Editing a nanobody against a pectinesterase inhibitor domain

A lone tryptophan stands out in the largely helical site this nanobody faces. The target is a pectinesterase inhibitor domain-containing protein from Nepetoideae. Every structure and outcome here is computed, and none has been checked by experiment.

Target sequence: MSSTMWLCVAVVAAGFMASASASASASFCDTADDKVLCRQLVGSAGTWAKAMTNALNGVQKRAEGGKSVADVVAAKLPADVLPQTKDAIVSTCHWGYDNIMDNVKECIEFVKDDPTSALKSHLSAMSYSDCTDGLSEFNLSVPEATQFDDEMQKLSSALLAVAEKRP

Starting nanobody: QWQLVESGGGLVQAGGSLRLSCTASGFDFDVLKFGWYRQTAGNEREWVAFINPNGSTLYADSVKGRFTISRDNAKNTVYLQMNSLKPEDTAVYYCATFLQTVGGRERYWGQGTPVTVSS

Structure prediction before any mutation:
Amino acid sequence: MSSTMWLCVAVVAAGFMASASASASASFCDTADDKVLCRQLVGSAGTWAKAMTNALNGVQKRAEGGKSVADVVAAKLPADVLPQTKDAIVSTCHWGYDNIMDNVKECIEFVKDDPTSALKSHLSAMSYSDCTDGLSEFNLSVPEATQFDDEMQKLSSALLAVAEKRP
Amino acid sequence: QWQLVESGGGLVQAGGSLRLSCTASGFDFDVLKFGWYRQTAGNEREWVAFINPNGSTLYADSVKGRFTISRDNAKNTVYLQMNSLKPEDTAVYYCATFLQTVGGRERYWGQGTPVTVSS
Repeated sequence: MSSTMWLCVAVVAAGFMASASASASASFCDTADDKVLCRQLVGSAGTWAKAMTNALNGVQKRAEGGKSVADVVAAKLPADVLPQTKDAIVSTCHWGYDNIMDNVKECIEFVKDDPTSALKSHLSAMSYSDCTDGLSEFNLSVPEATQFDDEMQKLSSALLAVAEKRP
Repeated sequence: QWQLVESGGGLVQAGGSLRLSCTASGFDFDVLKFGWYRQTAGNEREWVAFINPNGSTLYADSVKGRFTISRDNAKNTVYLQMNSLKPEDTAVYYCATFLQTVGGRERYWGQGTPVTVSS
């Protein structure tokens, strides 16, 4: 057996150890578009269940900022928007952010046991851009809402990437 | 695999009413947001209304007070009640929902149901 084959075995073993360690947390993010963001959400989790729970908690925490964003929308809507239209848009923003927080919390229960694959279906079906959807349909834009909803969209993509890795 | 199927379109006189239905299958209906859109020849699809999972709604100004979006979660169905119809409401009406994927958000459409409002 050549020394080249022995060296290849040693390199594979060392690469396997490093790859297995990096792969434990990075493999939960293998399909993520933004792998850096995904790894930040999952943290140093050694199991899928911990990684998924960390990611869900992180997104729930980030969605808490939506109340502030909805208040900024209320303050920045032009004076010529009809009062009932303004109220409807602002209510849509508040509800949308509350809905994200509530549904993500519900998804944490599906980490434990999920015979109907409710985790993936909930994450896929949740709306992350209700605030900017409402604004844009009236040809309105509030940069704070755009930036926040874009962030939520990226976080939701990361959640789905982690959910796909369920053993 | 999920599917959206619209129905209820047709020919109606100005001032009349129609109720459109959108039946959804193969997914978690209760957590989905739905929208109605409409399209006239040569134009982009125009938003008409949204309904959120909790039943709250948002309407385009052109239809507010005349159209009502609603949902029946037990039947996996979204409705658009269209009252006081005008010739300018003539369009193909599309039901839509939104799914998140790893690659981004995708909007999914039904086949459309044509509505003609004659004067």

Numbering runs sequentially along each chain, without an antibody scheme. Each candidate makes one edit to the working design, the best nanobody so far.

Q: N52, in the CDR2 loop, only grazes target T92 and D130. Would N52→R be predicted to bind better or worse than the working design?

A: Worse. The arginine hydrogen-bonds to target T92 and rests against W95, but binder F50 loses contact with target D133, and the CDR3 loop loses backbone hydrogen bonds to target S124 and S157. Accommodating the long side chain may shift the rest of the interface.

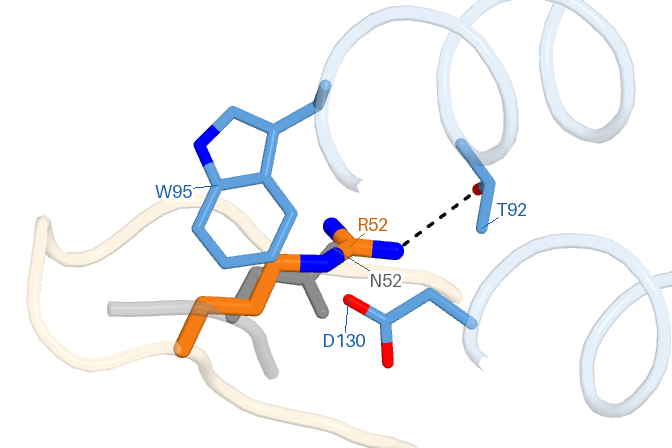
N52→R beside target T92, W95 and D130, with the old side chain gray, the new one orange and target residues blue. Throughout, dashed lines are the polar contacts of just the one model drawn; the text goes by what most predictions agree on, which may be fewer bonds.

Q: V31, in CDR1, lies against target H122 and A125. Does V31→E undermine what the working design already does well?

A: No, it is predicted to keep pace, and with no gain the valine stays. Glutamate keeps the H122 contact, loses A125 and sits near the like charge of target E106, apparently at little net cost.

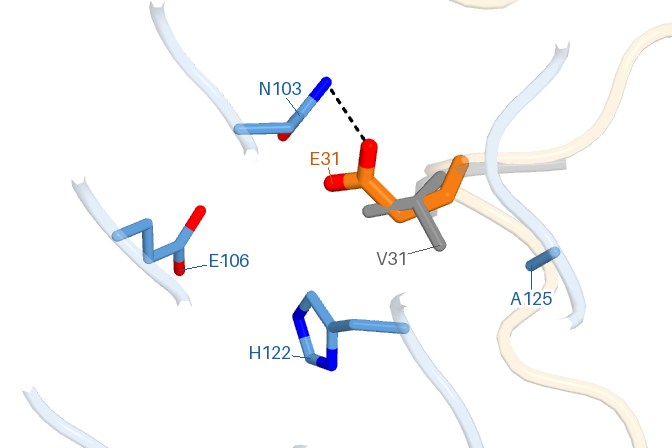
V31→E beside target E106, H122 and A125.

Q: V102, in CDR3, touches target L160 and A161, and its backbone hydrogen-bonds to target S157. Is V102→F harmful or helpful?

A: Very harmful, by prediction. The nanobody can no longer be placed reliably, so there are no new contacts to read. The rigid ring may be too bulky to lie against this helix.

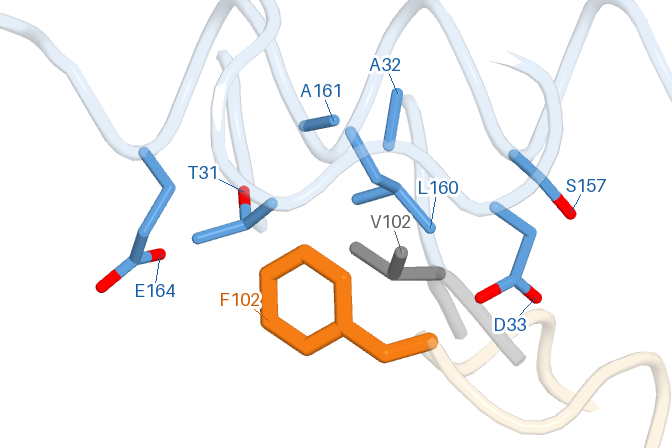
V102→F beside target T31, S157, L160 and A161.

Q: If V31→G were made, removing the CDR1 side chain that meets target H122 and A125, would binding suffer?

A: No, predicted binding would hold about steady, and the working design is unchanged. Glycine only brushes A125, and binder D28 loses its hydrogen bond to target S121. The valine's contacts seem dispensable.

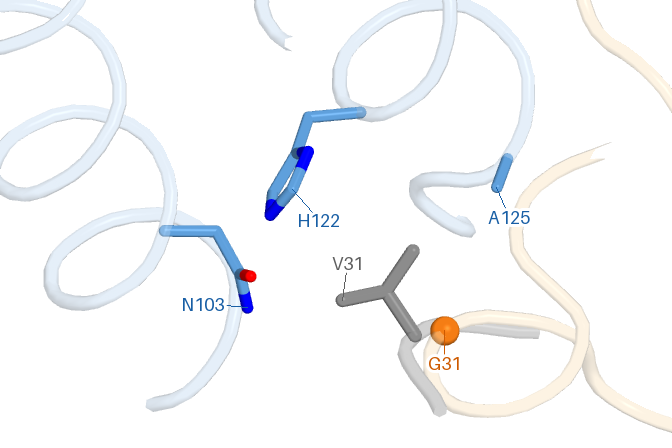
V31→G beside target N103, H122 and A125.

Q: L58, in CDR2, nestles against target A88 and F138. Does L58→T make the nanobody bind better?

A: No, it is predicted to bind far worse, and no trustworthy arrangement of the complex emerges. Threonine, shorter and more polar, probably cannot cover this hydrophobic patch.

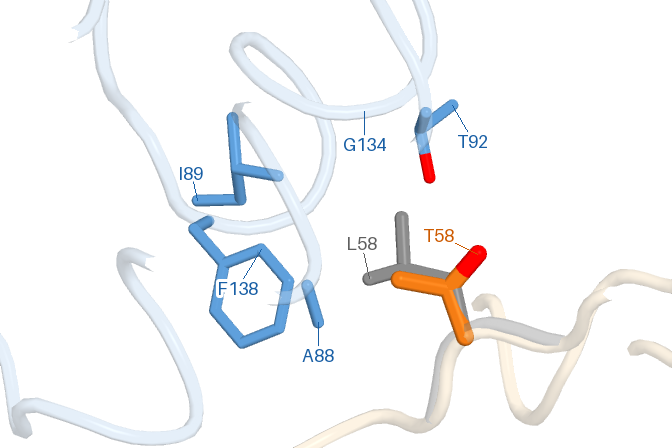
L58→T, laid onto the earlier design's pose, beside target A88, I89 and F138.

Q: L58→V puts a different hydrophobic residue where the leucine meets target A88 and F138. Is it a neutral edit as far as binding goes?

A: No, it is computed to be strongly detrimental, again leaving the nanobody's position uncertain. Since valine is nonpolar too, leucine's reach and shape likely matter.

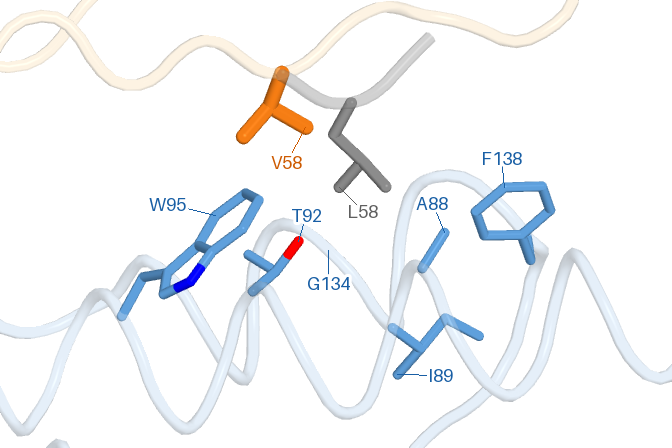
L58→V beside target A88, I89, T92 and F138.

Q: V102→W replaces the CDR3 valine lying on target L160 and A161. Would this candidate bind better or worse than the working design?

A: Far worse, according to the prediction, which settles on no reliable complex. As with phenylalanine, a broad aromatic ring probably does not fit here.

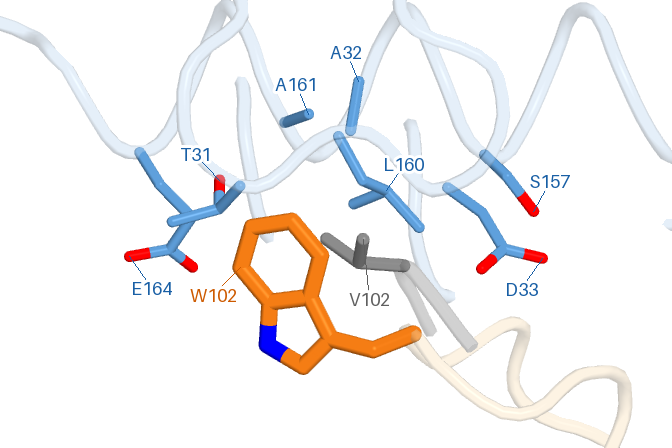
V102→W beside target T31, L160, A161 and E164.

Q: V102→I adds one carbon to that same side chain on target L160 and A161. Does it undermine what the working design does well?

A: No, it builds on it: predicted binding improves, and I102 joins the working design. Isoleucine keeps the valine's contacts and also reaches T31 in a target loop, although binder T101 loses its backbone hydrogen bond to target S157. A slightly longer branched chain seems to fill space that rings cannot use.

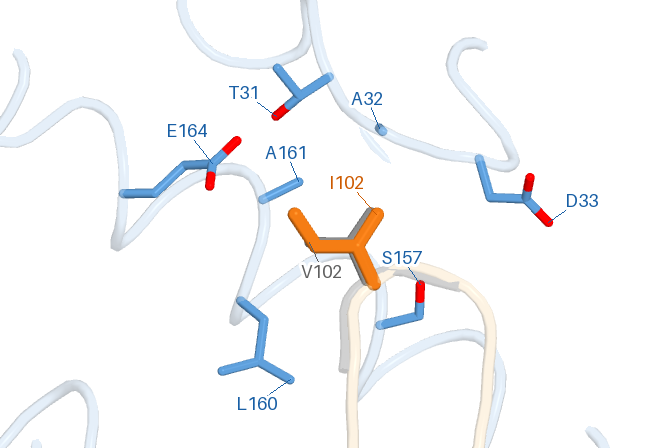
V102→I beside target T31, S157, L160 and A161.

Q: K33, in CDR1, forms salt bridges with target D130 and D133. Is K33→R harmful or helpful?

A: Harmful, the prediction suggests. Arginine lies against D130 and pairs with it but gives up D133, while binder F50 gains a contact with target T92. The charge is unchanged, so lysine's compact tip may simply be better placed to serve both aspartates.

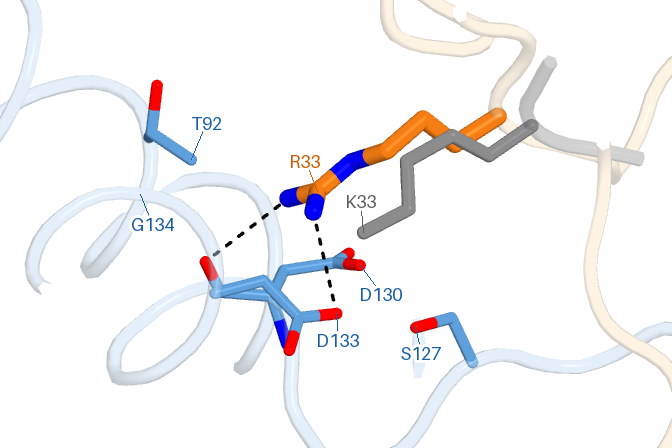
K33→R beside target T92, D130 and D133.

Q: Q100, in CDR3, rests on target S124 and hydrogen-bonds to it through the backbone. If Q100→I were made, would binding suffer?

A: Yes, predicted binding would suffer greatly. Yet isoleucine keeps those bonds and adds contacts with target Y128, S156 and L160, and binder T101 regains its bond to target S157. The contacts do not explain the loss; perhaps this partly polar spot needs a side chain that can hydrogen-bond.

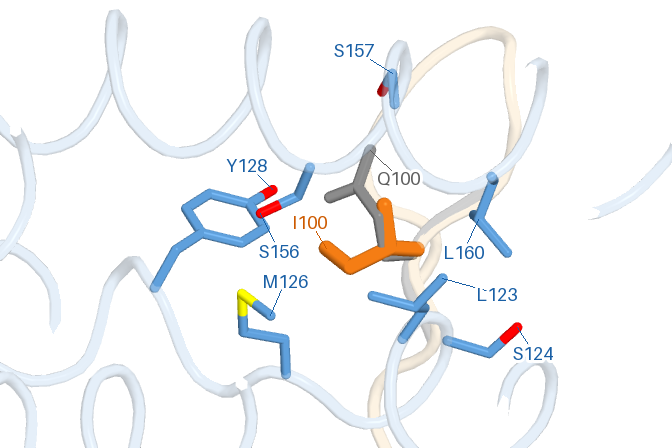
Q100→I beside target S124, Y128, S156 and L160.

Q: With I102 in place, binder L58 still sits against target A88 and F138. Does L58→T make this version bind better?

A: No, modelled binding is far worse. Threonine merely skims target T92. Elsewhere, binder K33 loses its salt bridge to target D133, binder F50 its contact with target E137, and binder Q100 a backbone bond to target S124. The leucine may help seat the whole nanobody.

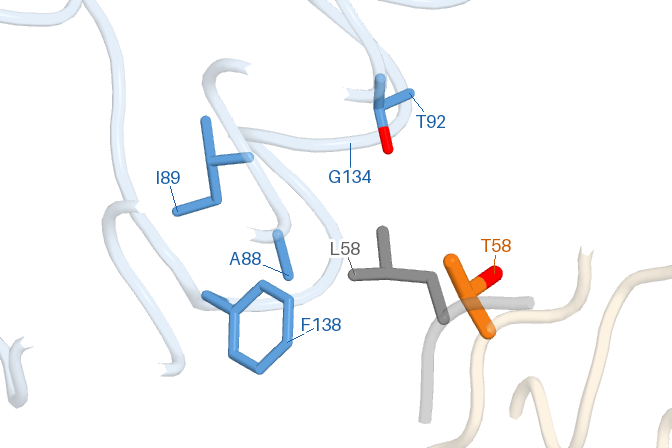
L58→T beside target A88, T92 and F138.

Q: In the same working design, L58→V shortens the side chain touching target A88 and F138. Is that neutral for binding?

A: No, the predicted loss is large. Valine makes only glancing contact with target A88 and T92 and misses F138, which supports the idea that this position needs length.

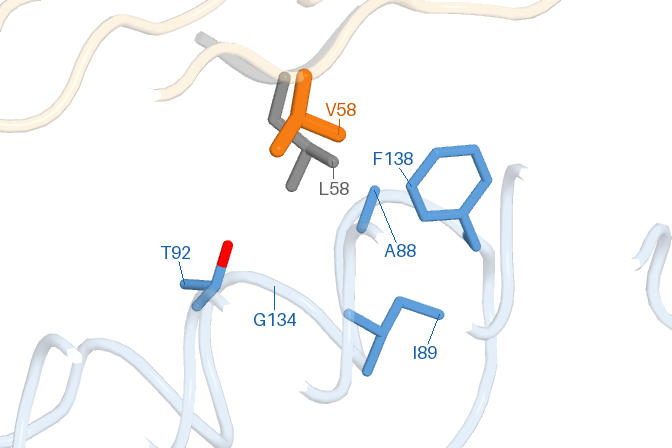
L58→V beside target A88, T92, G134 and F138.

Q: Binder I102 touches target T31, L160 and A161, with a backbone hydrogen bond to S157. Would I102→H bind better or worse than the working design?

A: It is expected to bind far worse. Histidine keeps S157 and L160 and hydrogen-bonds to target E164, but loses T31 and A161. A polar ring seems a poor substitute for snug aliphatic packing.

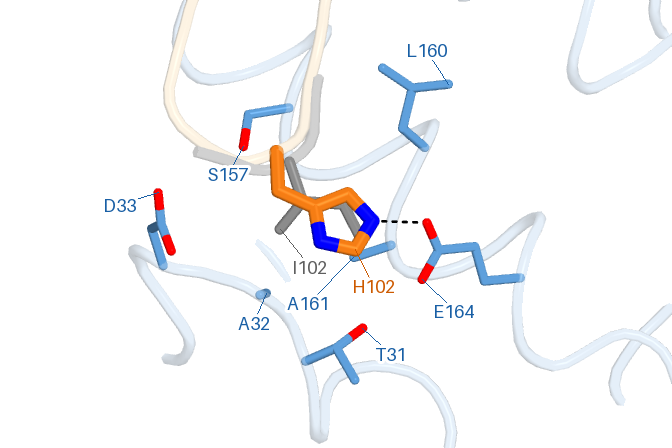
I102→H beside target T31, L160, A161 and E164.

Q: R105, in CDR3, hydrogen-bonds to target S129 and forms a salt bridge with target D133. Does R105→D undermine what the working design does well?

A: Yes, predicted binding falls sharply, and the complex is too uncertain to interpret. The likely cause is that a short, negative side chain forfeits the salt bridge and is repelled by the acidic patch.

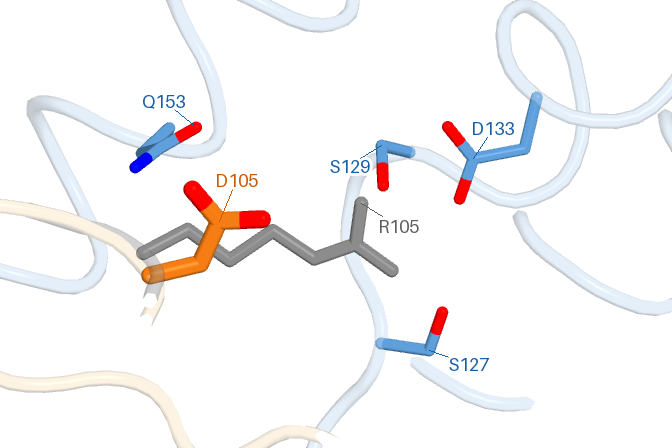
R105→D beside target S127, S129, D133 and Q153.

Q: N54, in CDR2, leans on the site's tryptophan, target W95. Is N54→G harmful or helpful?

A: Helpful, by prediction, so G54 joins the working design. Glycine scarcely meets W95, but binder L58 now also touches target I89. Glycine's backbone freedom may ease the loop's turn and let it settle closer to the helix.

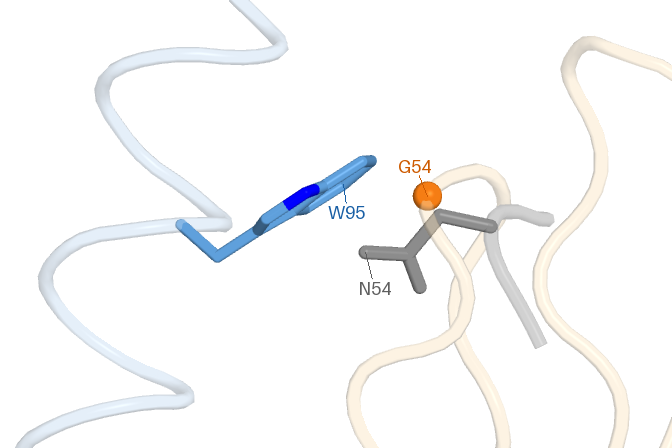
N54→G beside target W95.

The best design overall carries V102→I and N54→G. Its interface is modelled with confidence, and it is predicted to bind far better than the starting nanobody.

Final sequence: QWQLVESGGGLVQAGGSLRLSCTASGFDFDVLKFGWYRQTAGNEREWVAFINPGGSTLYADSVKGRFTISRDNAKNTVYLQMNSLKPEDTAVYYCATFLQTIGGRERYWGQGTPVTVSS

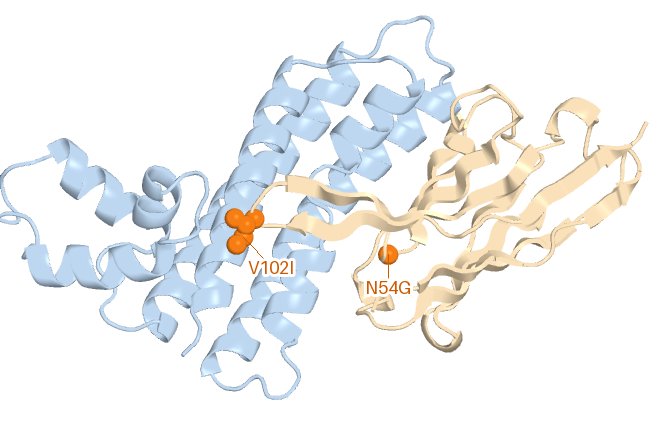
The final complex, with the target pale blue, the binder pale orange and the edits V102→I and N54→G as orange spheres.

Q: What does this target want from a binder?

A: The predictions favor two well-fitted hydrophobic contacts: leucine at binder position 58, reaching target A88, I89 and F138, and isoleucine at binder position 102, against target T31, L160 and A161. They also favor positive charge at the acidic patch, with binder K33 pairing with target D130 and D133, and binder R105 with target D133. Glutamine suits binder position 100, where it hydrogen-bonds to target Q153 and the M126 backbone in the final model.

Elsewhere on the binder, glycine is preferred to asparagine at 54, and 31 tolerates glutamate or glycine. The predictions argue against shorter side chains at 58, rings at 102, isoleucine at 100, aspartate at 105 and arginine at 33 or 52, even where such edits add contacts.